# Designing a minibinder against the BPSL0067 family protein from Massilia

Target, BPSL0067 family protein: MTYFYSGVKKLIGKPLYEDGNCALMVQHYAKLPNSSMWREGAPVLKQESIWAGTAIATFENGRYASHAHNNHVAFFLKFGERNPDGTWHSFWIVEQFKGHGSQPGSGRIVQREIKSKGKVVDTQLGERWKDPSNNADAFSLIE

Starting minibinder: QTYYEKRDELYNQFYQDYQRELKRNPGLSIEEELEIYQRLQKEYDEKFDALFDAGIAARASGGSSSAAAAAAAAQ

Predicted complex (target, then binder):
């Protein structure tokens, strides 16, 4: 079962939801359960089409790692650029994020384009997505 | 200073630059604010890439201490 919010475009520009935490906004509007229940669905870049407002996230070993730094949760908005072979290279998301310490974060619910950055080899952890929260390859549908 | 501390600092720099742009340009429409956000995000995207690459290179040359830091950050 995937989750979505049909009003996602109307969120863009609104004040932060609560403290600006990325997951809280998407949980609220798409009515997601607690993040411990989320399972990794299909990779976003591998889909032919996705409804605007579909809830997506980064995952580690099929789970959302709410305590890690490089994780992120957002709404899919639309696909962006294609690779020369016709596969998707990028997509747009609707998001927020809170600051660290006393910093105020994104200030509003915003949109951005995220591009494919591929994998790197970590000598300790093996092959992994480069900078997952900023890497289109690292996002999957939340189920 | 760990990769994650440097990442937090870079993220805060991004947000501070964004707020500075908004203060310098009062009265912008929401669409114009979003355009500034997107431009700065693209500029900082390269910096985040470089920071991540430096962190991976440091782990490759540093060995076990980098593994402990990466494992803690993966939580």
């Amino acid at each position: 079962m995937t989750y979505f919010y049909s009003g996602v475009k109307k969120l863009i520009g609104k004040p932060l939801y609560e403290d600006g935490n990325c997951a809280l906004m998407v949980q609220h509007y798409a009515k997601l359960p607690n993040s411990s229940m989320w399972r990794e669905g299909a990779p976003v870049l591998k889909q032919e089409s996705i409804w605007a407002g579909t809830a997506i996230a980064t995952f580690e070993n099929g789970r959302y790692a709410s305590h890690a730094h490089n994780n992120h949760v957002a709404f899919f908005l639309k696909f962006g650029e294609r690779n020369p072979d016709g596969t998707w290279h990028s997509f747009w998301i609707v998001e927020q994020f809170k600051g660290h310490g006393s910093q105020p974060g994104s200030g509003r619910i915003v949109q951005r384009e995220i591009k494919s950055k591929g994998k790197v080899v970590d000598t300790q952890l093996g092959e992994r997505w480069k900078d997952p929260s900023n890497n289109a390859d690292a996002f999957s549908l939340i189920e | 200073q760990t990769y994650y501390e440097k990442r937090d600092e870079l993220y805060n720099q991004f947000y501070q630059d964004y707020q500075r742009e908004l203060k310098r340009n009062p009265g912008l429409s929401i669409e114009e604010e979003l355009e500034i956000y997107q431009r700065l995000q693209k500029e900082y995207d390269e910096k985040f890439d470089a920071l991540f690459d430096a962190g991976i290179a440091a782990r490759a040359s540093g060995g076990s201490s980098s593994a402990a830091a990466a494992a803690a950050a993966a939580q």

The structures and the effects of every mutation described here were computed from modelled interfaces, not measured by experiment, so whether any of these designs really binds is unknown.

## Trial 1: A70F

The first mutation replaces Ala70, on the binder's helix 3, with phenylalanine. It is computed to be favorable, by a clear margin over the starting design. Ala70 has no steady contact with the target, whereas Phe70 lies against target Arg128. Elsewhere, binder Tyr11 gains a hydrogen bond to target Asn134, while Arg7 loses one to Asn70. A likely reason is that the larger aromatic side chain adds contact surface where the small alanine offers none. A70F enters the current lead.

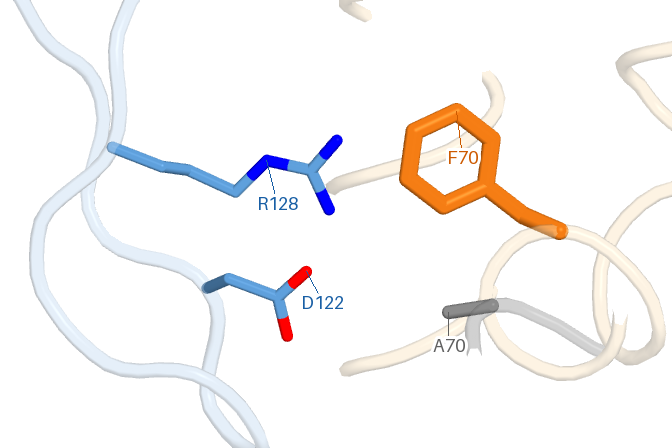
A70F, with the old side chain in gray, the new one in orange, and target residues Asp122 and Arg128 in blue. In every panel, a dashed line is a polar contact in that particular model; the text counts only contacts that most of the models share.

## Trial 2: I56Q

Ile56, on helix 2, becomes glutamine. The variant is a much poorer predicted binder, and the current lead stands. In the lead, Ile56 rests against target Val120 and Asp122. Gln56 gives up both contacts for a hydrogen bond to the backbone of Val121, and the neighboring Arg59 also loses its packing against Asp122. The new hydrogen bond probably does not repay the loss of a greasy side chain beside Val120.

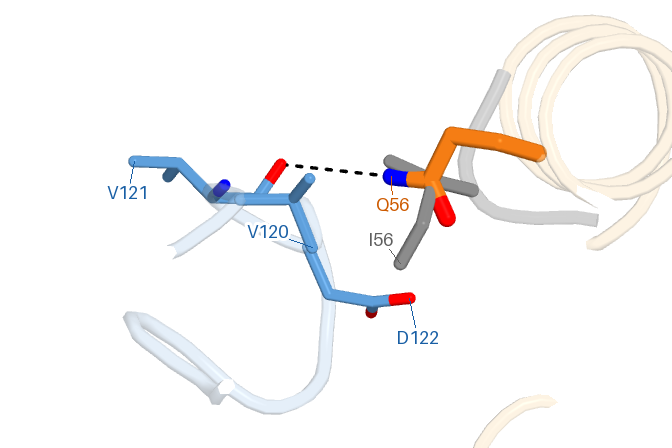
I56Q beside target residues Val120, Val121 and Asp122.

## Trial 3: R7Q

On helix 1, Arg7 is changed to glutamine. The computed effect is neutral, so the lead keeps its arginine. Arg7 makes a salt bridge with target Asp131, hydrogen-bonds to Ser133 and lies against Asn70. Gln7 keeps only a hydrogen bond to Asn70, but Tyr11 picks up one to Ser133 and Phe52 now touches Pro132. These gains may offset the lost charge pairing.

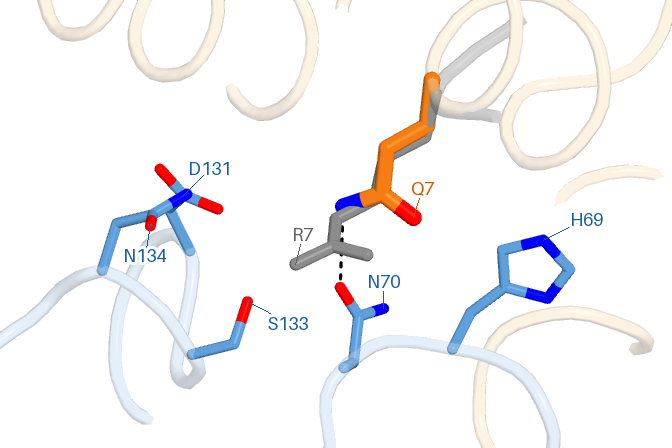
R7Q beside target residues His69, Asn70, Asp131, Ser133 and Asn134.

## Trial 4: Y37T

Tyr37, on helix 2, is replaced by threonine. This is computed to be strongly unfavorable and is not carried forward. Tyr37 hydrogen-bonds to target Glu95 and covers Val110. The variant cannot be placed with confidence, so its own contacts are unknown. Threonine is much smaller and has no aromatic ring, so it probably cannot fill the same space.

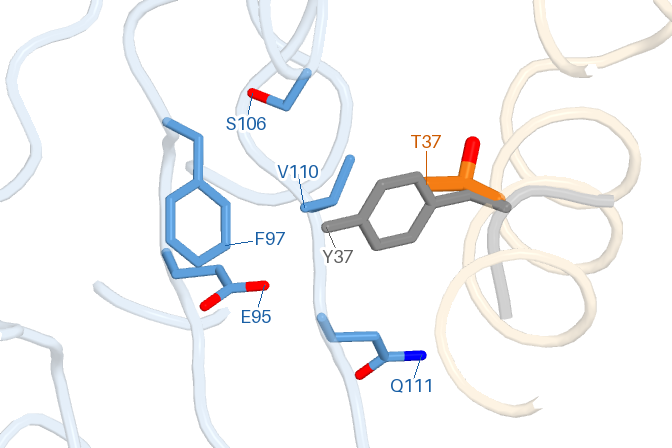
Y37T, laid onto the earlier design's pose, beside target residues Glu95, Phe97, Ser106, Val110 and Gln111.

## Trial 5: R7L + D45N + D53N

Three charged residues become neutral together: Arg7 on helix 1, and Asp45 and Asp53 on helix 2. The combination is a poorer predicted binder, and the lead is unchanged. Leu7 leaves Asp131 and Ser133 and sits against His69. Asn45 swaps a salt bridge with target Lys117 for a hydrogen bond, and Asn53 is left with only a marginal contact to Lys130, where Asp53 formed a salt bridge. Lost charge pairing is a plausible cause, but the trial cannot divide the blame.

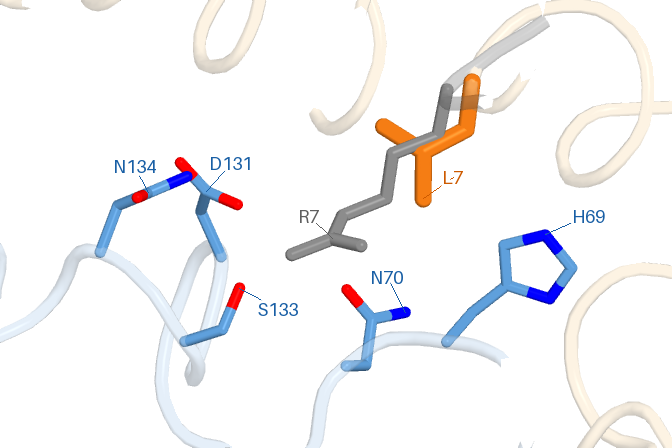
R7L beside target residues His69, Asn70, Asp131, Ser133 and Asn134.

## Trial 6: D8Q + R59K

Here Asp8 on helix 1 becomes glutamine and Arg59 on helix 2 becomes lysine. Together they are computed to be highly unfavorable, and neither is kept. In the lead, Asp8 hydrogen-bonds to target His69 and lies against His100, while Arg59 forms a salt bridge with Asp122 and also contacts Gln124. No reliable pose emerges for the variant. Since lysine keeps the positive charge at 59, charge alone does not explain the result, and the two effects cannot be separated.

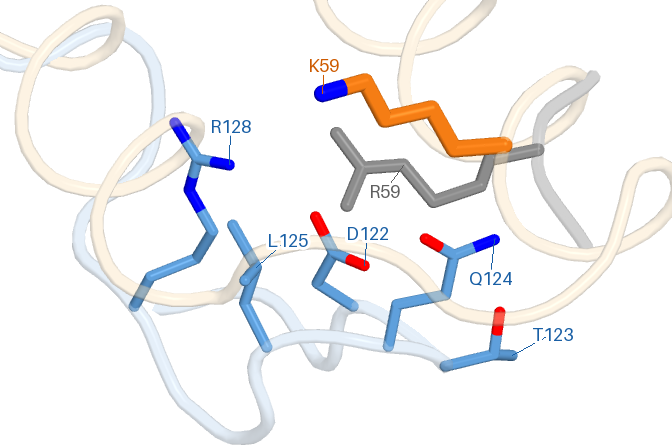
R59K, laid onto the earlier design's pose, beside target residues Asp122, Thr123, Gln124, Leu125 and Arg128.

## Trial 7: Y4F + R7Q + R59Q

This trial combines Y4F and R7Q on helix 1 with R59Q on helix 2. Its predicted binding is essentially level with the lead, which stays in place. Phe4 still covers target His69, and Gln7 has only a slight contact with Asp131. Gln59 loses the salt bridge with Asp122 but hydrogen-bonds to both Asp122 and Thr123. The binder shifts somewhat on the target. New polar contacts at position 59 may compensate for the missing charge there.

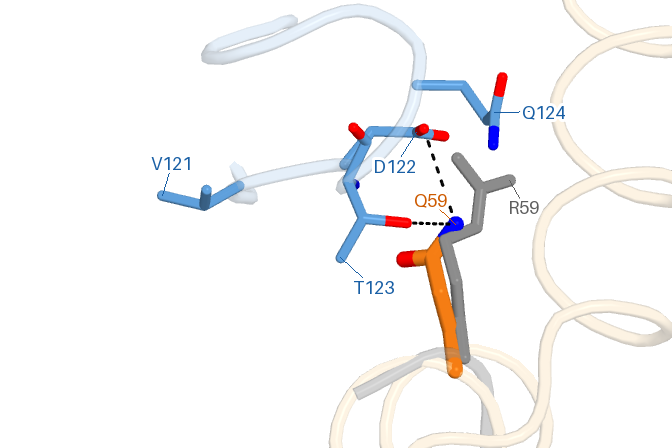
R59Q, with the old binder laid onto the new pose, beside target residues Val121, Asp122, Thr123 and Gln124.

## Trial 8: Y11W + N12Y + D49E

Two helix 1 mutations, Y11W and N12Y, are joined by D49E on helix 2. The set makes a far poorer predicted binder, and the lead does not change. Tyr11 hydrogen-bonds to target Asn134, Asn12 lies against His100 and Gln103, and Asp49 forms a salt bridge with Lys117. None of the replacements can be placed with confidence. The bulkier side chains at 11 and 12 may fit poorly, but no single mutation can be held responsible.

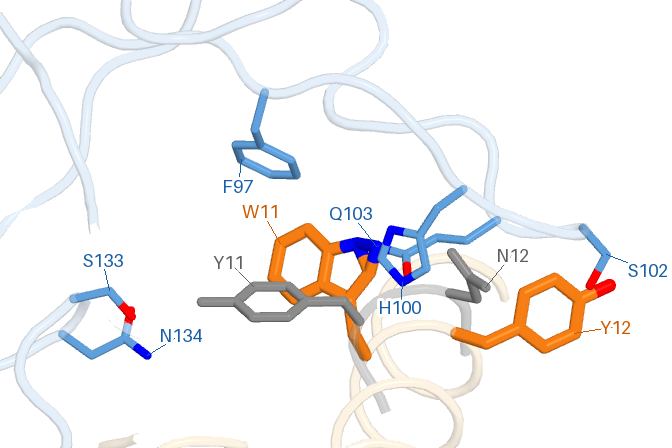
Y11W and N12Y beside target residues Phe97, His100, Ser102, Gln103, Ser133 and Asn134.

## Trial 9: Y18K

Tyr18, also on helix 1, is exchanged for lysine. The mutation is computed to be very unfavorable, so tyrosine remains in the lead. That is a large effect for a residue with only a slight contact to target Ser106. The variant has no trustworthy pose, and the listed contacts do not explain the drop.

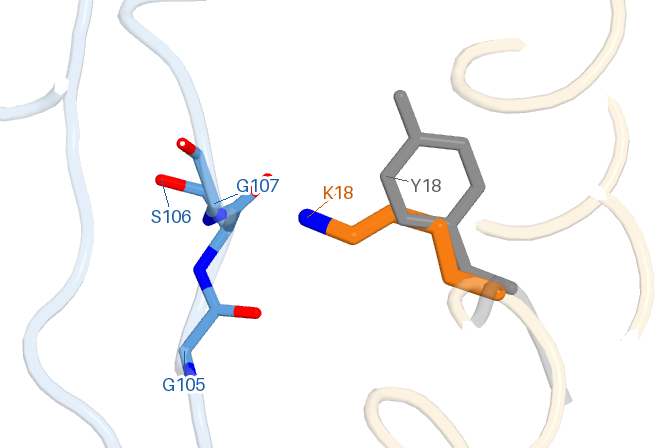
Y18K, laid onto the earlier design's pose, beside target residues Gly105, Ser106 and Gly107.

## Trial 10: R7S + F52K + A60L

R7S on helix 1 is tested with F52K and A60L on helix 2. The result is a much poorer predicted binder, and all three mutations are dropped. Phe52 lies over target Lys130 and Asp131, while Ala60 only grazes Thr123. The variant's pose is uncertain. One possible contributor is Lys52, which would bring a positive charge toward Lys130, but the trial does not isolate it.

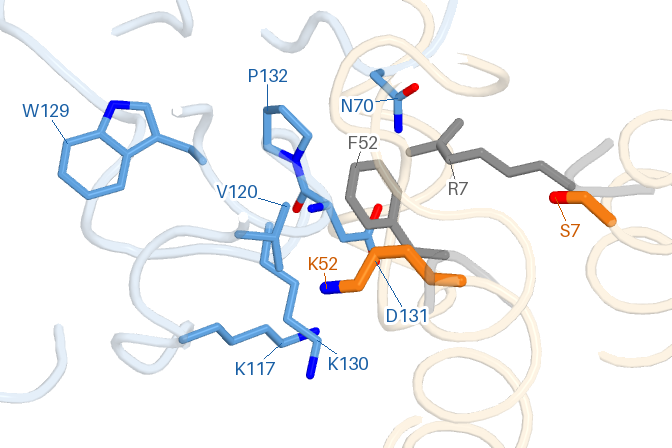
R7S and F52K, laid onto the earlier design's pose, beside target residues Asn70, Lys117, Val120, Trp129, Lys130, Asp131 and Pro132.

## Trial 11: L34F

Leu34, on helix 2, becomes phenylalanine. The mutation is computed to be unfavorable, and the lead retains leucine. Leu34 rests on target Val110. Phe34 reaches further, touching Ile12, Gly13, Val110 and Gln111, and Arg7 and Tyr11 even gain hydrogen bonds. The contacts therefore do not account for the loss, although the larger ring may be a strained fit.

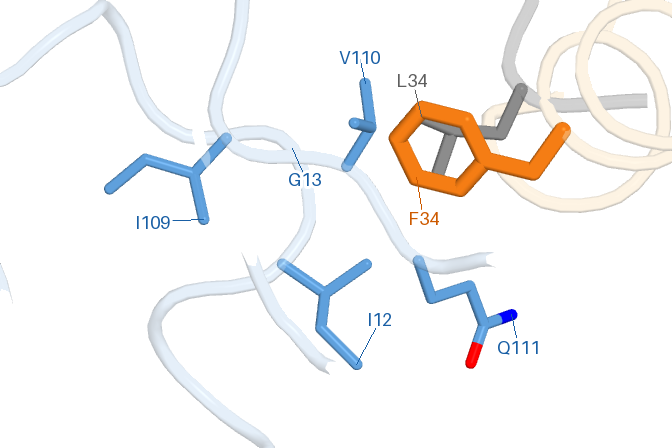
L34F beside target residues Ile12, Gly13, Ile109, Val110 and Gln111.

## Trial 12: L34Q

The same leucine is now changed to glutamine. No meaningful change in binding is predicted, and the lead stays as it is. Gln34 still covers Val110, adds contact with Ile12 and hydrogen-bonds to the backbone of target Gln111. Meanwhile, Arg7 loses its salt bridge with Asp131. Glutamine is close to leucine in size, which may be why this site accepts it despite its polarity.

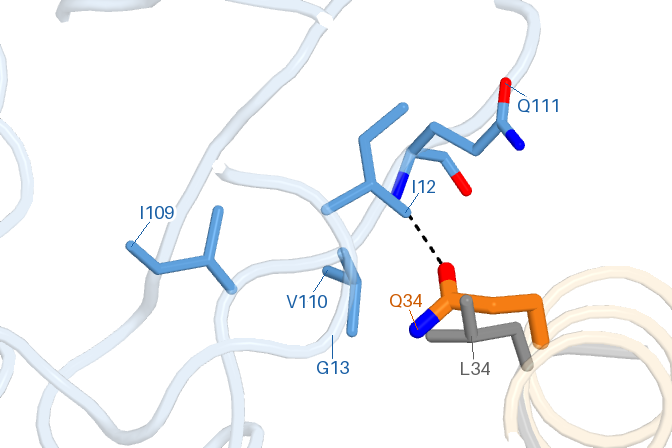
L34Q beside target residues Ile12, Gly13, Ile109, Val110 and Gln111.

## Trial 13: F48D

Phe48, on helix 2, is replaced by aspartate. The variant is a far poorer predicted binder and is set aside. Phe48 has only light contact with target Asp131 and Asn134, but Asp48 places a negative charge near the negative Asp131. The binder shifts, and Arg7 loses its hydrogen bond to Ser133. Repulsion between like charges is a reasonable explanation.

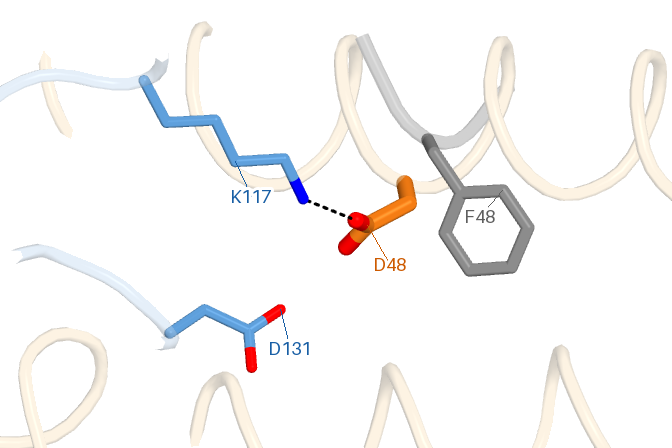
F48D, with the old binder laid onto the new pose, beside target residues Lys117 and Asp131.

## Trial 14: R7Q + N12K

Two helix 1 residues change together, Arg7 to glutamine and Asn12 to lysine. The pair is predicted to bind about as well as the current lead, which is retained. Gln7 again hydrogen-bonds to target Asn70 in place of the arginine's contacts with Asp131 and Ser133. Lys12 loses the contact with His100 and only brushes Gln103. New contacts from Tyr37 to Ser106 and from Phe52 to Val120 and Pro132 may balance these losses.

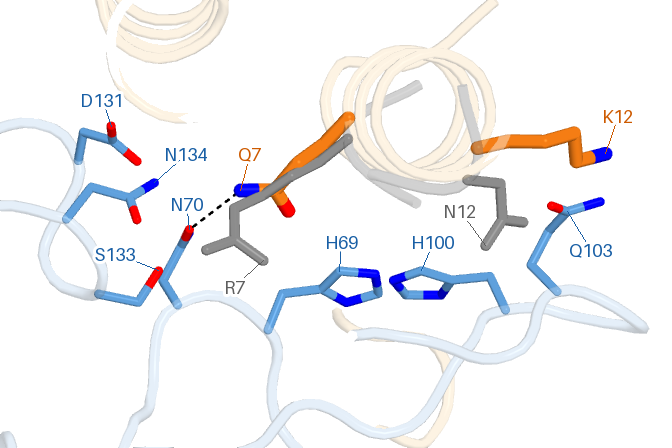
R7Q and N12K beside target residues Asn70, His69, His100, Gln103, Asp131, Ser133 and Asn134.

## Trial 15: D8E + F52M + A60G

D8E on helix 1 is combined with F52M and A60G on helix 2. This set is computed to be strongly unfavorable, leaving the lead untouched. The binder adopts a different pose. Glu8 moves from target His69 and His100 to Ser102 and Gln103, while Met52 still covers Lys130 and Asp131. Extra length at position 8 may favor the displaced contacts, but glycine at 60 could also matter, and the trial cannot tell them apart.

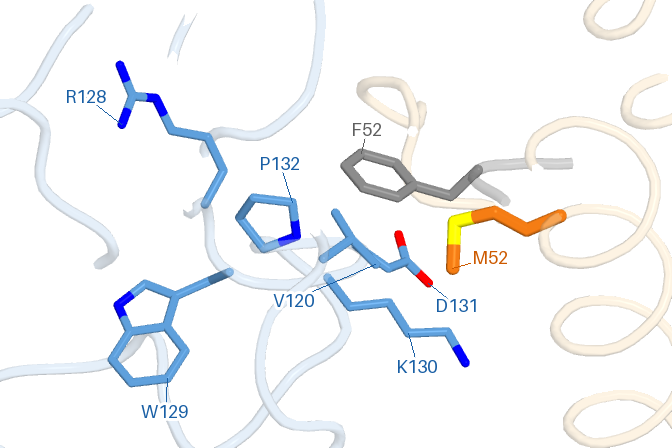
F52M beside target residues Val120, Arg128, Trp129, Lys130, Asp131 and Pro132.

## Trial 16: R7K + Y15F

Both mutations lie on helix 1: Arg7 becomes lysine and Tyr15 becomes phenylalanine. The pair is computed to be favorable, a clear improvement, and both changes join A70F in the current lead. Lys7 keeps the salt bridge with target Asp131 and the hydrogen bond to Ser133, and adds one to the backbone of His69. Phe15 holds the same contacts with Phe97, Gly105 and Ser106. The retained charge and aromatic ring suit these places, but the gain cannot be assigned to either mutation.

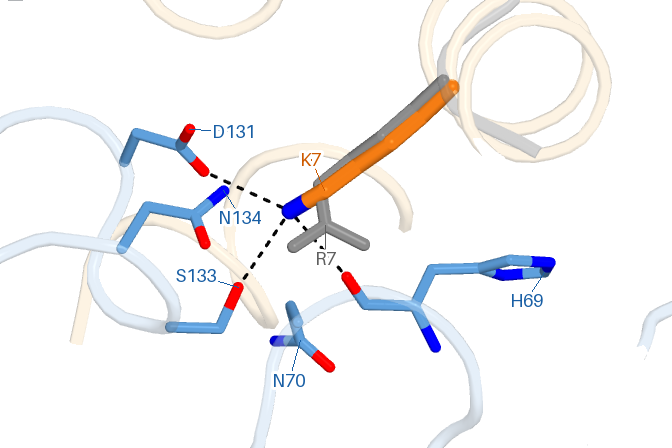
R7K beside target residues His69, Asn70, Asp131, Ser133 and Asn134.

## Trial 17: E33D + Y37P + F48Y

Three helix 2 mutations are tested together: E33D, Y37P and F48Y. They yield a much poorer predicted binder, and none is adopted. Asp33 preserves the salt bridge with target Arg108, and Tyr48 gains contact with Asn134. Pro37 still touches Val110 but loses Ser106, and the binder shifts. Proline tends to disrupt helices, so Y37P is a likely contributor, though not an isolated one.

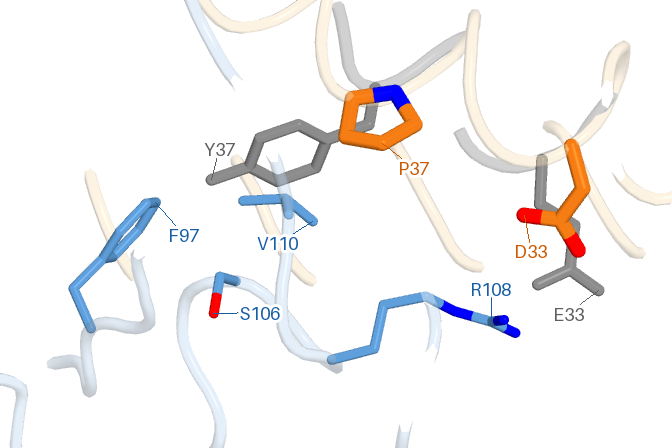
E33D and Y37P beside target residues Phe97, Ser106, Arg108 and Val110.

## Trial 18: D17E + Q41W + G55D

D17E on helix 1 is joined by Q41W and G55D on helix 2. The combination is a better predicted binder by a clear margin, and all three mutations enter the lead. Gln41 touches only target Arg112. Trp41 covers both Arg112 and Asn134 and hydrogen-bonds to the backbone of Glu113. Residues 17 and 55 have no steady target contact before or after. The broad tryptophan probably helps, but the other two mutations could still contribute indirectly.

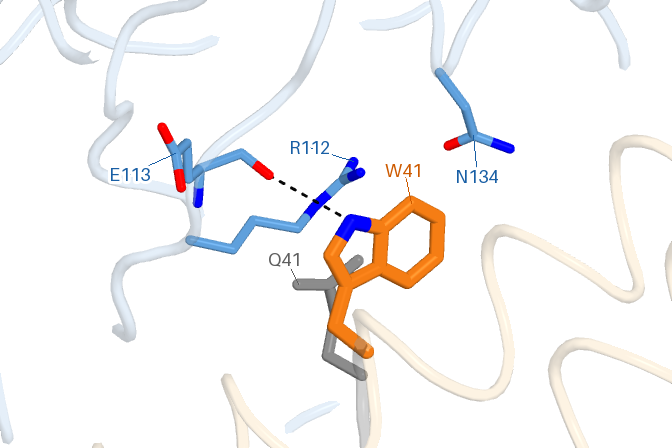
Q41W beside target residues Arg112, Glu113 and Asn134.

## Trial 19: I30Q

Ile30, on helix 2, is changed to glutamine. The change is computed to be neutral, and the lead keeps isoleucine. Ile30 lies against target Gly13 and Arg108, while Gln30 moves to Ile12. Gln38 also gains contact with Glu113. One set of modest contacts seems to replace another.

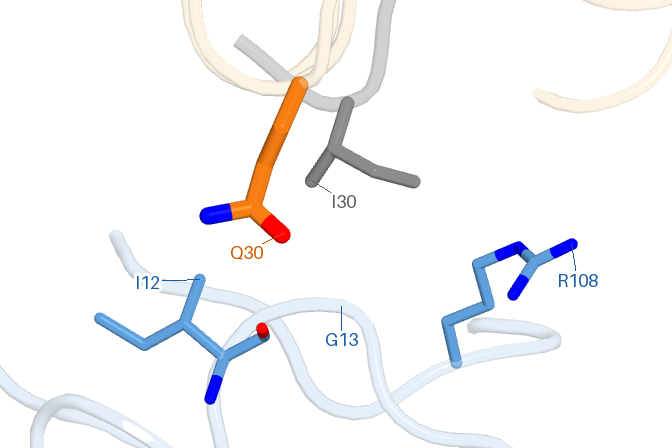
I30Q beside target residues Ile12, Gly13 and Arg108.

## The final design

The best design overall is the lead from trial 18, carrying R7K + Y15F + D17E + Q41W + G55D + A70F. It is a far better predicted binder than the starting design, and its modelled interface is confident. Phe70, however, is not among its listed target contacts, so the benefit of A70F may not rest on touching Arg128.

Final minibinder: QTYYEKKDELYNQFFQEYQRELKRNPGLSIEEELEIYQRLWKEYDEKFDALFDADIAARASGGSSSAAAFAAAAQ

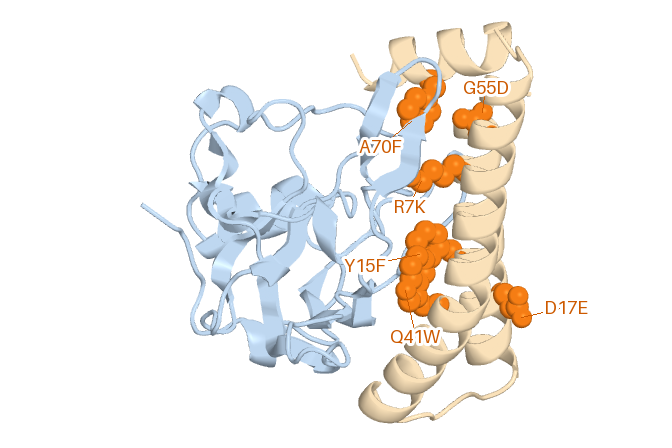
The whole final complex, with the target in pale blue, the binder in pale orange, and side chains that differ from the start as orange spheres.

## What this target wants from a binder

The predictions favor two helices that combine nonpolar contact with well-placed charge. On helix 2, Ile56 should stay nonpolar beside target Val120. Tyr37 is best kept: threonine alone is strongly unfavorable, and proline appears in a failing combination. Position 34 accepts leucine or glutamine but not the larger phenylalanine, and position 30 accepts isoleucine or glutamine. Tryptophan at 41 is promising beside Arg112 and Asn134, though it was tested only with other mutations.

Acidic residues at 33, 45, 49 and 53 match the target's basic Arg108, Lys117 and Lys130. Neutralizing 45 and 53 coincides with a poorer prediction, but R7L was present too. Negative charge should not spread to position 48, near Asp131. Phe52 is a sensible choice to keep, since its replacements appear only in failing combinations.

On helix 1, position 7 tolerates glutamine, and lysine belongs to a favorable pair. Aromatic residues suit position 15, while Tyr18 should be kept even though its contacts do not explain why. Asp8 is also best retained, with the caution that both of its replacements were tested alongside other mutations. Above all, more contacts do not guarantee a better prediction, as L34F shows.